Mutating a minibinder against a Thermoprotei DUF2118 protein

The target was a DUF2118 domain-containing protein from Thermoprotei, possibly a single domain of it.

Target sequence: MAQNMSSEYPFILIEEECERKNVDEHCFCLNLSQGYVSRGCEYCERCFVEHPYEKAYEKTYDLEHEIVIKDHMIFPSRSLEGFLVNKGVKIKYLILEGLGIDVIITEGSFVKKQDKIAYIYTGKREIRTIRSLLEGFVLYITELYGEFPYKTLIIFLEDINSLRKIMIK

Starting binder, 83 residues: MSLKLDKYKVTLIDKEGNTKTFKATVEIRRPRPFEVRKYPIVTVVVTDEKGKEYVQIFDLRKVNLKEVVQINEKEKTITIKLN

Predicted structure:
């Protein structure tokens, strides 16, 4: 089932070759000089395609080397504002684990050291408040599919100058 | 994503049946609507007048929320059965 940008947030666009099949419905064309994307890739030089959000990290981040491996855009909310992140940008990550995880932060927000990130049920009637050890932009949050105990991946950018604001037209 | 109940009379009931009643602000947090975040939880954060927090996470696959969190908006009371 194809995901519709207008009904679900956050969503992610990942750069792909413009000649790929089935691109019309999910393909967006980047106009970098003017800072926007628009639906449709006819006569487009840089094409971005929506991917299932929960699996996108596999194509976009190398957690071992803490680096972005594919140009992509994250749209955190219905504001029509998103963020382009280029290959090669350094990231930090956190994997939360528990019998229940309530993530307090959201994509597109900024965290300071000691800000609350999540509440985690660890078992034995224990709930732990997780606080940030870094200051940075919250780029991407997903639950790691099919895992137990439950795990949540959070990607941060410490250098906000690595982000380019992109609007949807 | 959350409901805030300010200056409510909160009763916490532990597993042993002991109760504690005090005035507090209660935040009831629901996960944002996101298809792939599949474990349906509700987090209840109770902050007393001194700023002390009591946090409870409920797994809605295991509990009925209406049975463990009971709100009376007219009386400004809430009862929470802790895990």
């Amino acid at each position: 089932m194809a995901q519709n940008m207008s009904s679900e947030y956050p969503f992610i666009l990942i750069e792909e070759e413009c000649e790929r099949k089935n691109v019309d419905e999910h393909c967006f064309c980047l106009n970098l000089s003017q800072g926007y994307v628009s639906r449709g890739c006819e006569y487009c030089e840089r094409c971005f395609v929506e991917h299932p959000y929960e699996k996108a990290y596999e194509k976009t981040y190398d957690l071992e080397h803490e680096i972005v491996i594919k140009d992509h855009m994250i749209f955190p909310s219905r504001s029509l504002e998103g963020f382009l992140v280029n290959k090669g940008v350094k990231i930090k990550y956190l994997i939360l684990e528990g019998l229940g995880i309530d993530v307090i932060i959201t994509e597109g927000s900024f965290v300071k050291k000691q800000d609350k990130i999540a509440y985690i049920y660890t078992g034995k009637r224990e709930i732990r408040t997780i606080r940030s050890l870094l200051e940075g932009f919250v780029l991407y949050i997903t639950e790691l599919y099919g895992e137990f105990p439950y795990k949540t991946l959070i990607i941060f950018l410490e250098d906000i100058n690595s982000l380019r604001k992109i609007m949807i037209k | 994503m959350s409901l805030k109940l300010d200056k409510y009379k909160v009763t916490l009931i532990d597993k042993e049946g002991n109760t504690k009643t005090f005035k507090a602000t209660v935040e009831i947090r629901r996960p944002r609507p996101f298809e792939v975040r599949k474990y349906p939880i509700v987090t209840v954060v109770v902050t007393d007048e001194k700023g002390k927090e009591y946090v409870q996470i409920f797994d809605l696959r295991k509990v009925n929320l209406k049975e463990v969190v009971q709100i009376n908006e007219k009386e400004k009371t809430i009862t929470i059965k802790l895990n």

The site centred on target strands bearing D102, Y119, Y121 and I127, bordered by charged residues including K116, R125 and E143. All structures and binding effects here were computed, not measured. Residues belong to the binder unless assigned to the target.

1. E53→W + V55→M replaced a salt bridge to target K116 and a valine against target Y119 and I127. Predicted affinity fell sharply. No reliable pose emerged; lost charge or added bulk could have been responsible.

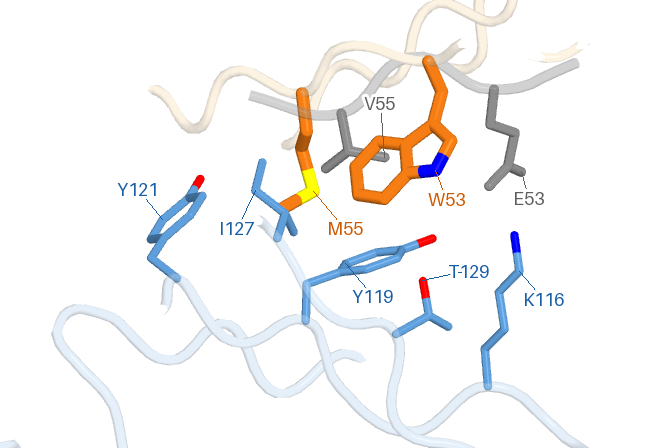
V55→M and E53→W near target K116, Y119 and I127, with old side chains gray, new ones orange and target residues blue. These views use one predicted model apiece and draw its polar contacts as dashes; some don't hold up in repeat predictions, and the text doesn't count them.

2. R29→Q + V55→A + R61→A changed the arginine engaging target D102, V103 and I104, the same valine, and an arginine grazing target Y150. Against the starting design, modelled binding was far inferior. The variant could not be placed reliably, perhaps for want of the salt bridge to target D102.

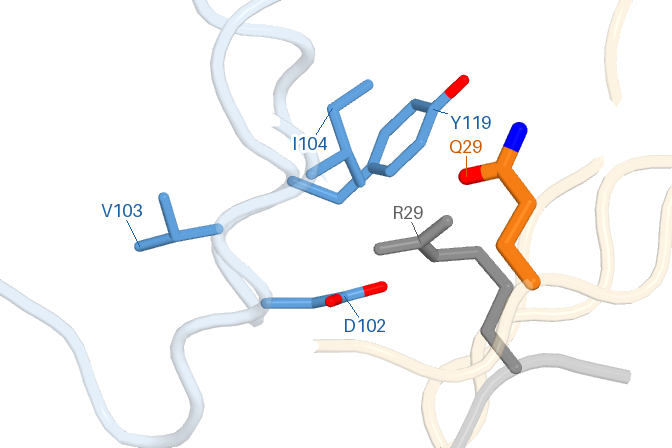
R29→Q beside target D102, V103 and I104.

3. R37→V + K38→S + Y39→P altered a loop whose basic residues brushed target E143 and whose tyrosine met target Y150. The mutations boosted predicted affinity and were kept. V37 lay against target E143 and Y145, V37 and S38 both hydrogen-bonded to E143, and P39 retained target Y150. Smaller residues probably let the loop settle closer.

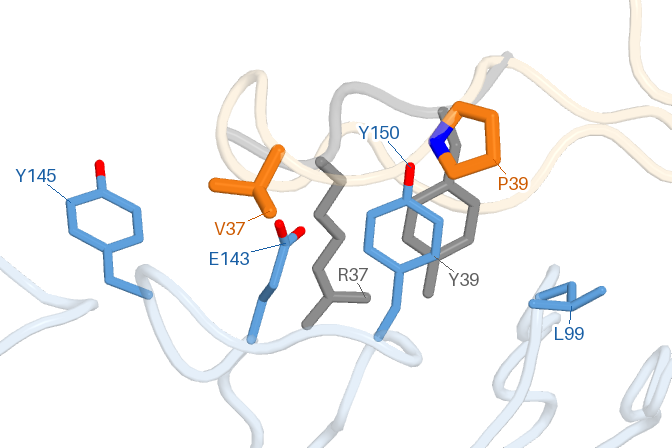
R37→V and Y39→P near target E143, Y145 and Y150, with the old binder superposed.

4. V36→K + V55→I + I57→M changed a noncontacting loop residue and the strand residues covering target Y119, I120, Y121 and I127. The computed verdict was better, and all three were carried forward. K36 only grazed target E143, the strand kept its partners, and R32 lost its salt bridge to target E107. The contacts left the gain unexplained.

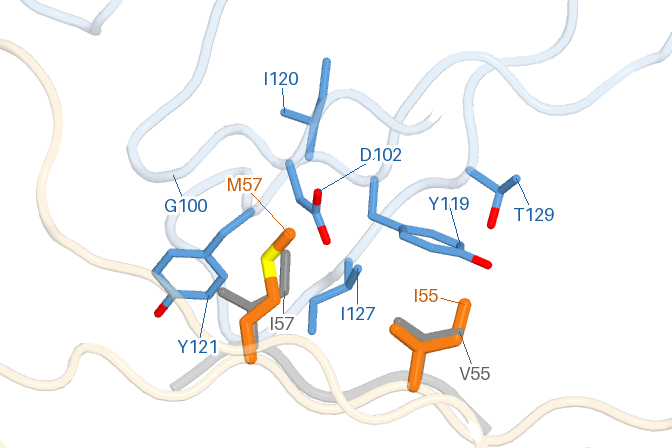
I57→M and V55→I over target Y119, Y121 and I127.

5. R29→K + I55→M varied the partner of target D102 and the residue against target Y119 and I127. The variant was expected to lose much of its affinity. It had no dependable pose. Lysine kept the charge, so arginine's hydrogen-bonding geometry may have mattered, though methionine was equally suspect.

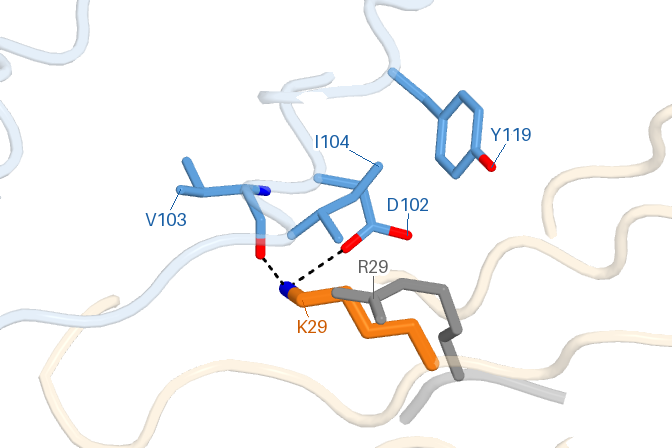
R29→K beside target D102 and V103.

6. K15→L + P39→G removed a like charge near target R125 and the proline against target Y150. Predicted affinity dropped steeply. The complex could not be modelled convincingly; glycine may have loosened the loop.

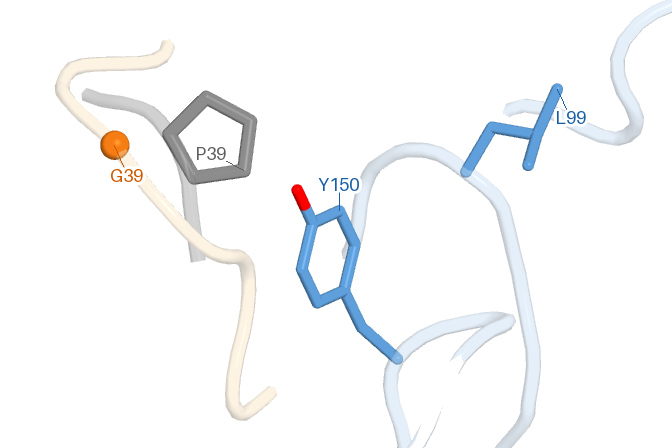
P39→G near target L99 and Y150, with the variant superposed on the earlier pose.

7. R29→Q + V37→R + I55→M changed residues contacting target D102, E143 and Y119, respectively. Compared with the best design so far, computed binding was much weaker. Q29 still hydrogen-bonded to the target V103 backbone but lost D102, and M57 left target Y119 and I120. New salt bridges elsewhere apparently could not compensate.

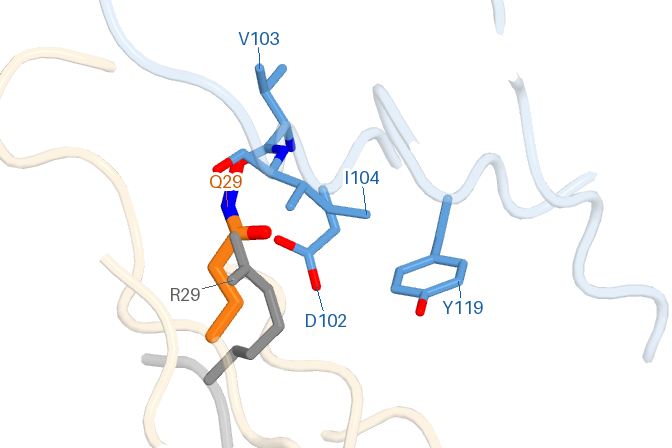
R29→Q near target D102, V103 and I104.

8. V37→R + P39→N + N83→P replaced the loop's contacts with target E143, Y145 and Y150, and a terminal residue skimming target R125. The mutations compromised predicted affinity. P83 gained a backbone hydrogen bond to target R125, but R37 and N39 scarcely reached the target, suggesting a poorer loop fit.

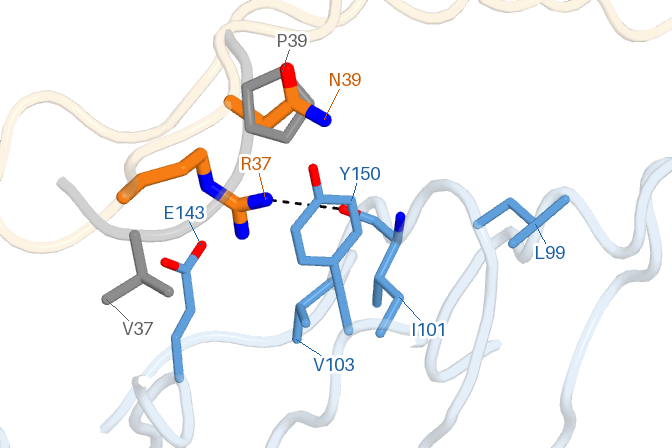
V37→R and P39→N near target E143 and Y150, with the old binder superposed.

9. L3→E + F58→Y + L82→E changed three residues with no persistent target contact. The prediction came out better, and the trio was retained. Only E82 reached the target, forming a salt bridge with R125, which K15 now lay against. Charge complementarity may have helped, though it was not isolated.

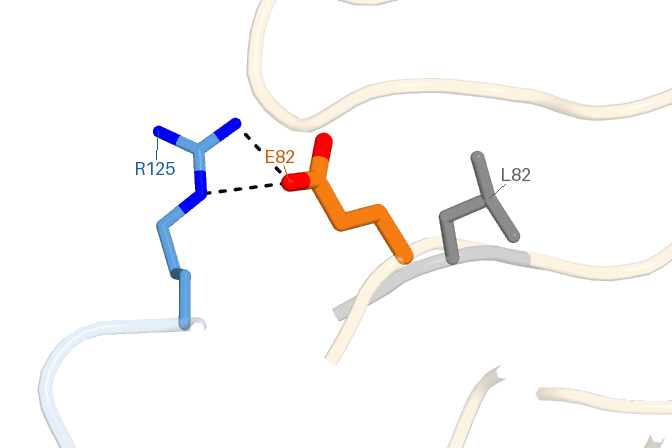
L82→E beside target R125.

10. R29→E + V37→L + V45→L reversed the charge facing target D102 and enlarged valines touching target E143, Y145 and Y119. The variant was predicted to bind far less tightly. No credible pose remained, plausibly because glutamate repelled the target's aspartate.

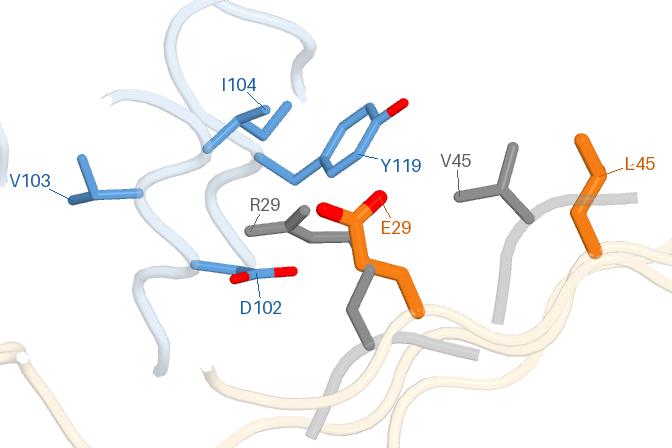
R29→E and V45→L near target D102 and Y119.

11. P39→A + E53→D shortened the partners of target Y150 and K116. Computed affinity stayed level, and neither mutation was adopted. Both interactions survived, although V37 lost target E143, so a small nonpolar group at 39 and an acid at 53 seemed sufficient.

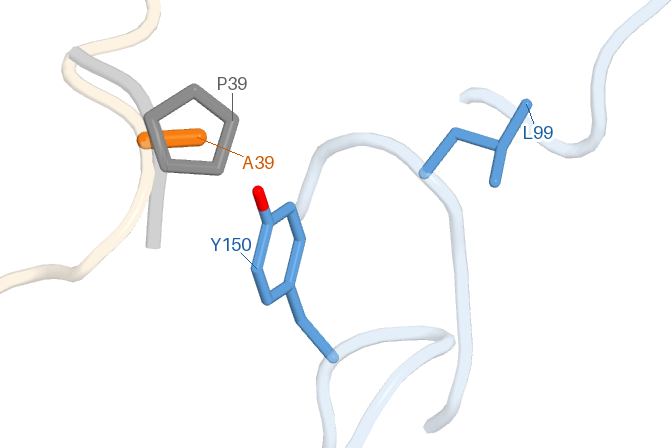
P39→A beside target L99 and Y150.

12. K15→Q + R32→H + I55→N changed residues resting against target R125, grazing target T106, and covering target Y119 and I127. Modelled binding was far inferior to that of the best design so far. The pose was uncertain; a polar amide probably suited that hydrophobic patch poorly.

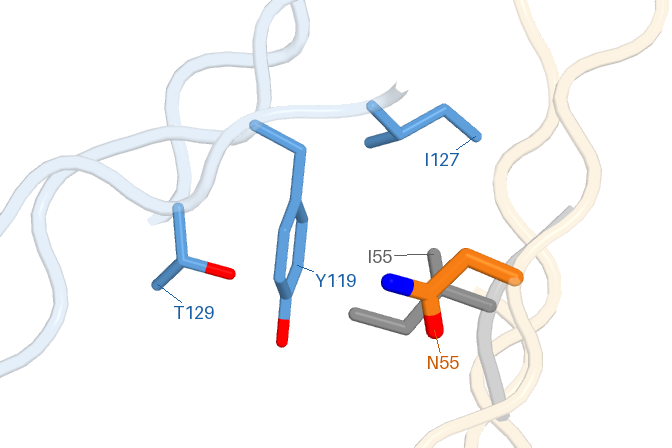
I55→N over target Y119 and I127.

13. E35→P + I41→V removed an acid near target E143 and trimmed a residue touching target G100. The pair raised predicted affinity and was kept. P35 nestled against target P10, Y53 and E54, V41 met target D102, and R32 bonded to target E107 and the I141 backbone, while V37 lost its contacts. Relieving repulsion and stiffening the loop may both have contributed.

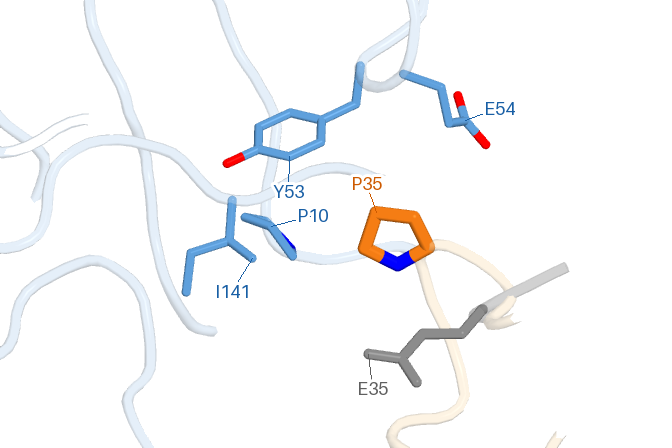
E35→P near target P10, Y53 and E54, with the old binder superposed.

14. S38→F + P39→Y + V41→S replaced small residues contacting target E143, Y150, G100 and D102. The computed result was worse. F38 touched target E143 without the backbone hydrogen bond, Y39 kept Y150, S41 disengaged, and P35 lost target P10 and Y53. The aromatics may have displaced the loop.

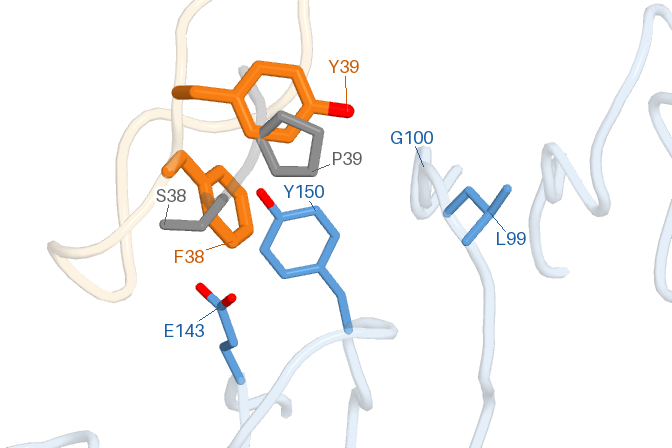
S38→F and P39→Y near target E143 and Y150.

15. R29→D + S38→Q + E53→A changed the residues bonded to target D102, E143 and K116. A large loss of affinity was predicted. No trustworthy pose was found, consistent with removing both salt bridges and setting acid against acid.

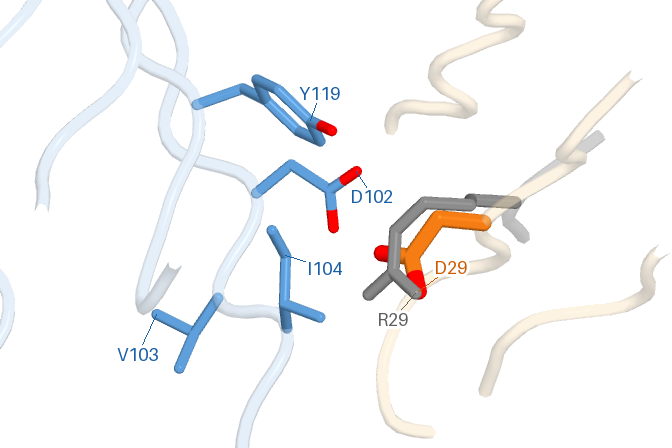
R29→D facing target D102.

16. P39→A + M57→L + E82→L altered contacts with target Y150, the patch around target Y121, and target R125. Predicted affinity held steady, and the mutations were not kept. A39 retained target Y150, L57 kept most partners, and R61 gained a hydrogen bond to Y150. L82 made no contact, suggesting the salt bridge there was dispensable or offset.

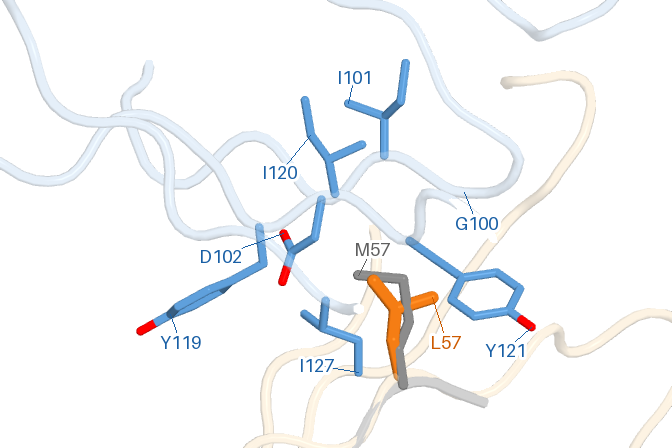
M57→L among target G100, Y119, Y121 and I127.

17. R32→S + I55→V shortened the arginine bonded to target E107 and I141 and the isoleucine over target Y119 and I127. Beside the best design so far, modelled binding was weaker. V55 kept its partners, but S32 made no contact and F34 left target E8, Y53 and E54. The arginine had probably helped anchor the loop.

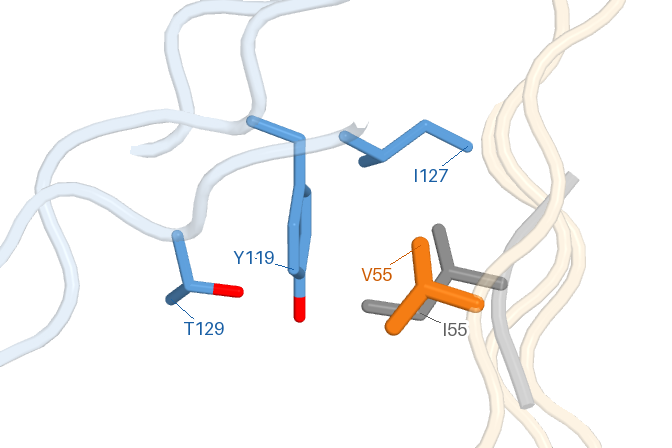
I55→V over target Y119 and I127.

18. P35→D + K36→M + E53→K changed the proline against target P10, Y53 and E54, a lysine whose backbone bonded to target Y145, and the partner of target K116. The mutations cut predicted affinity severely. D35 lost contact, M36 shifted to target E143, and K53 faced target K116. Loop rearrangement and repulsion were both likely causes.

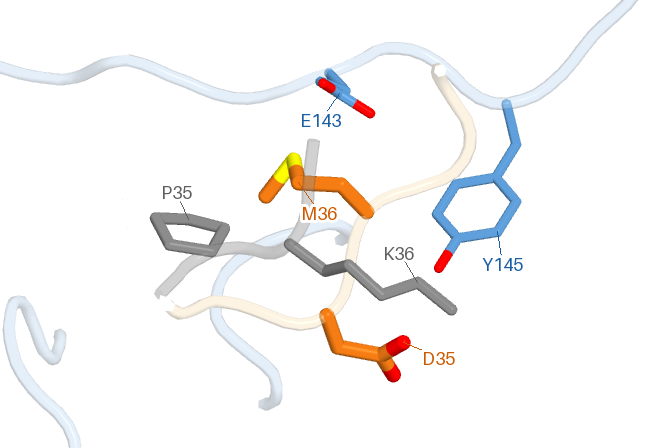
P35→D and K36→M near target E143 and Y145, with the old binder superposed.

The best design overall came from step 13, incorporating steps 3, 4 and 9. It had a confidently modelled interface and was predicted to bind far better than the start.

Final sequence: MSEKLDKYKVTLIDKEGNTKTFKATVEIRRPRPFPKVSPPVVTVVVTDEKGKEYIQMYDLRKVNLKEVVQINEKEKTITIKEN

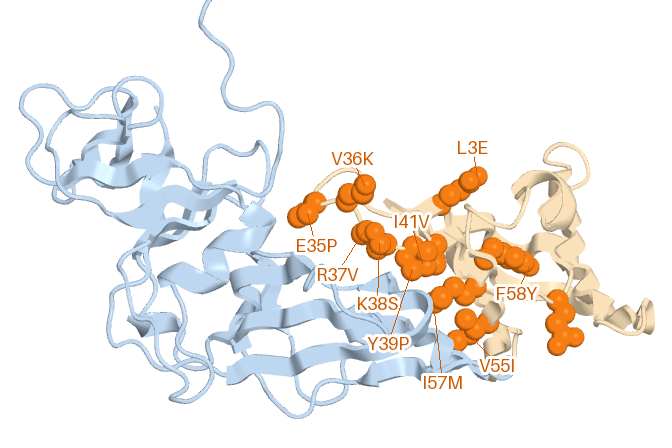
The final complex, target pale blue and binder pale orange, with side chains that differ from the start as orange spheres.

Because mutations always came in groups, individual preferences remain inferences. The predictions favored arginine at 29 against target D102 and the V103 backbone; every variant replacing it fared far worse. They also favored arginine at 32 for target E107 and an acid at 53 for target K116. An acid at 82, near target R125, appeared optional.

The target's Y119, Y121 and I127 patch suited hydrophobic side chains: valine at 45, isoleucine at 55, and methionine or leucine at 57, with V41 and T43 alongside target D102. In the loop, the predictions favored F34 and P35 against target Y53 and E54, a small serine at 38 near target E143, and proline or alanine at 39 against target Y150.

They argued against like charges facing target D102 or K116, an acid at 35, methionine, alanine or asparagine at 55, and glycine or bulky residues at 39.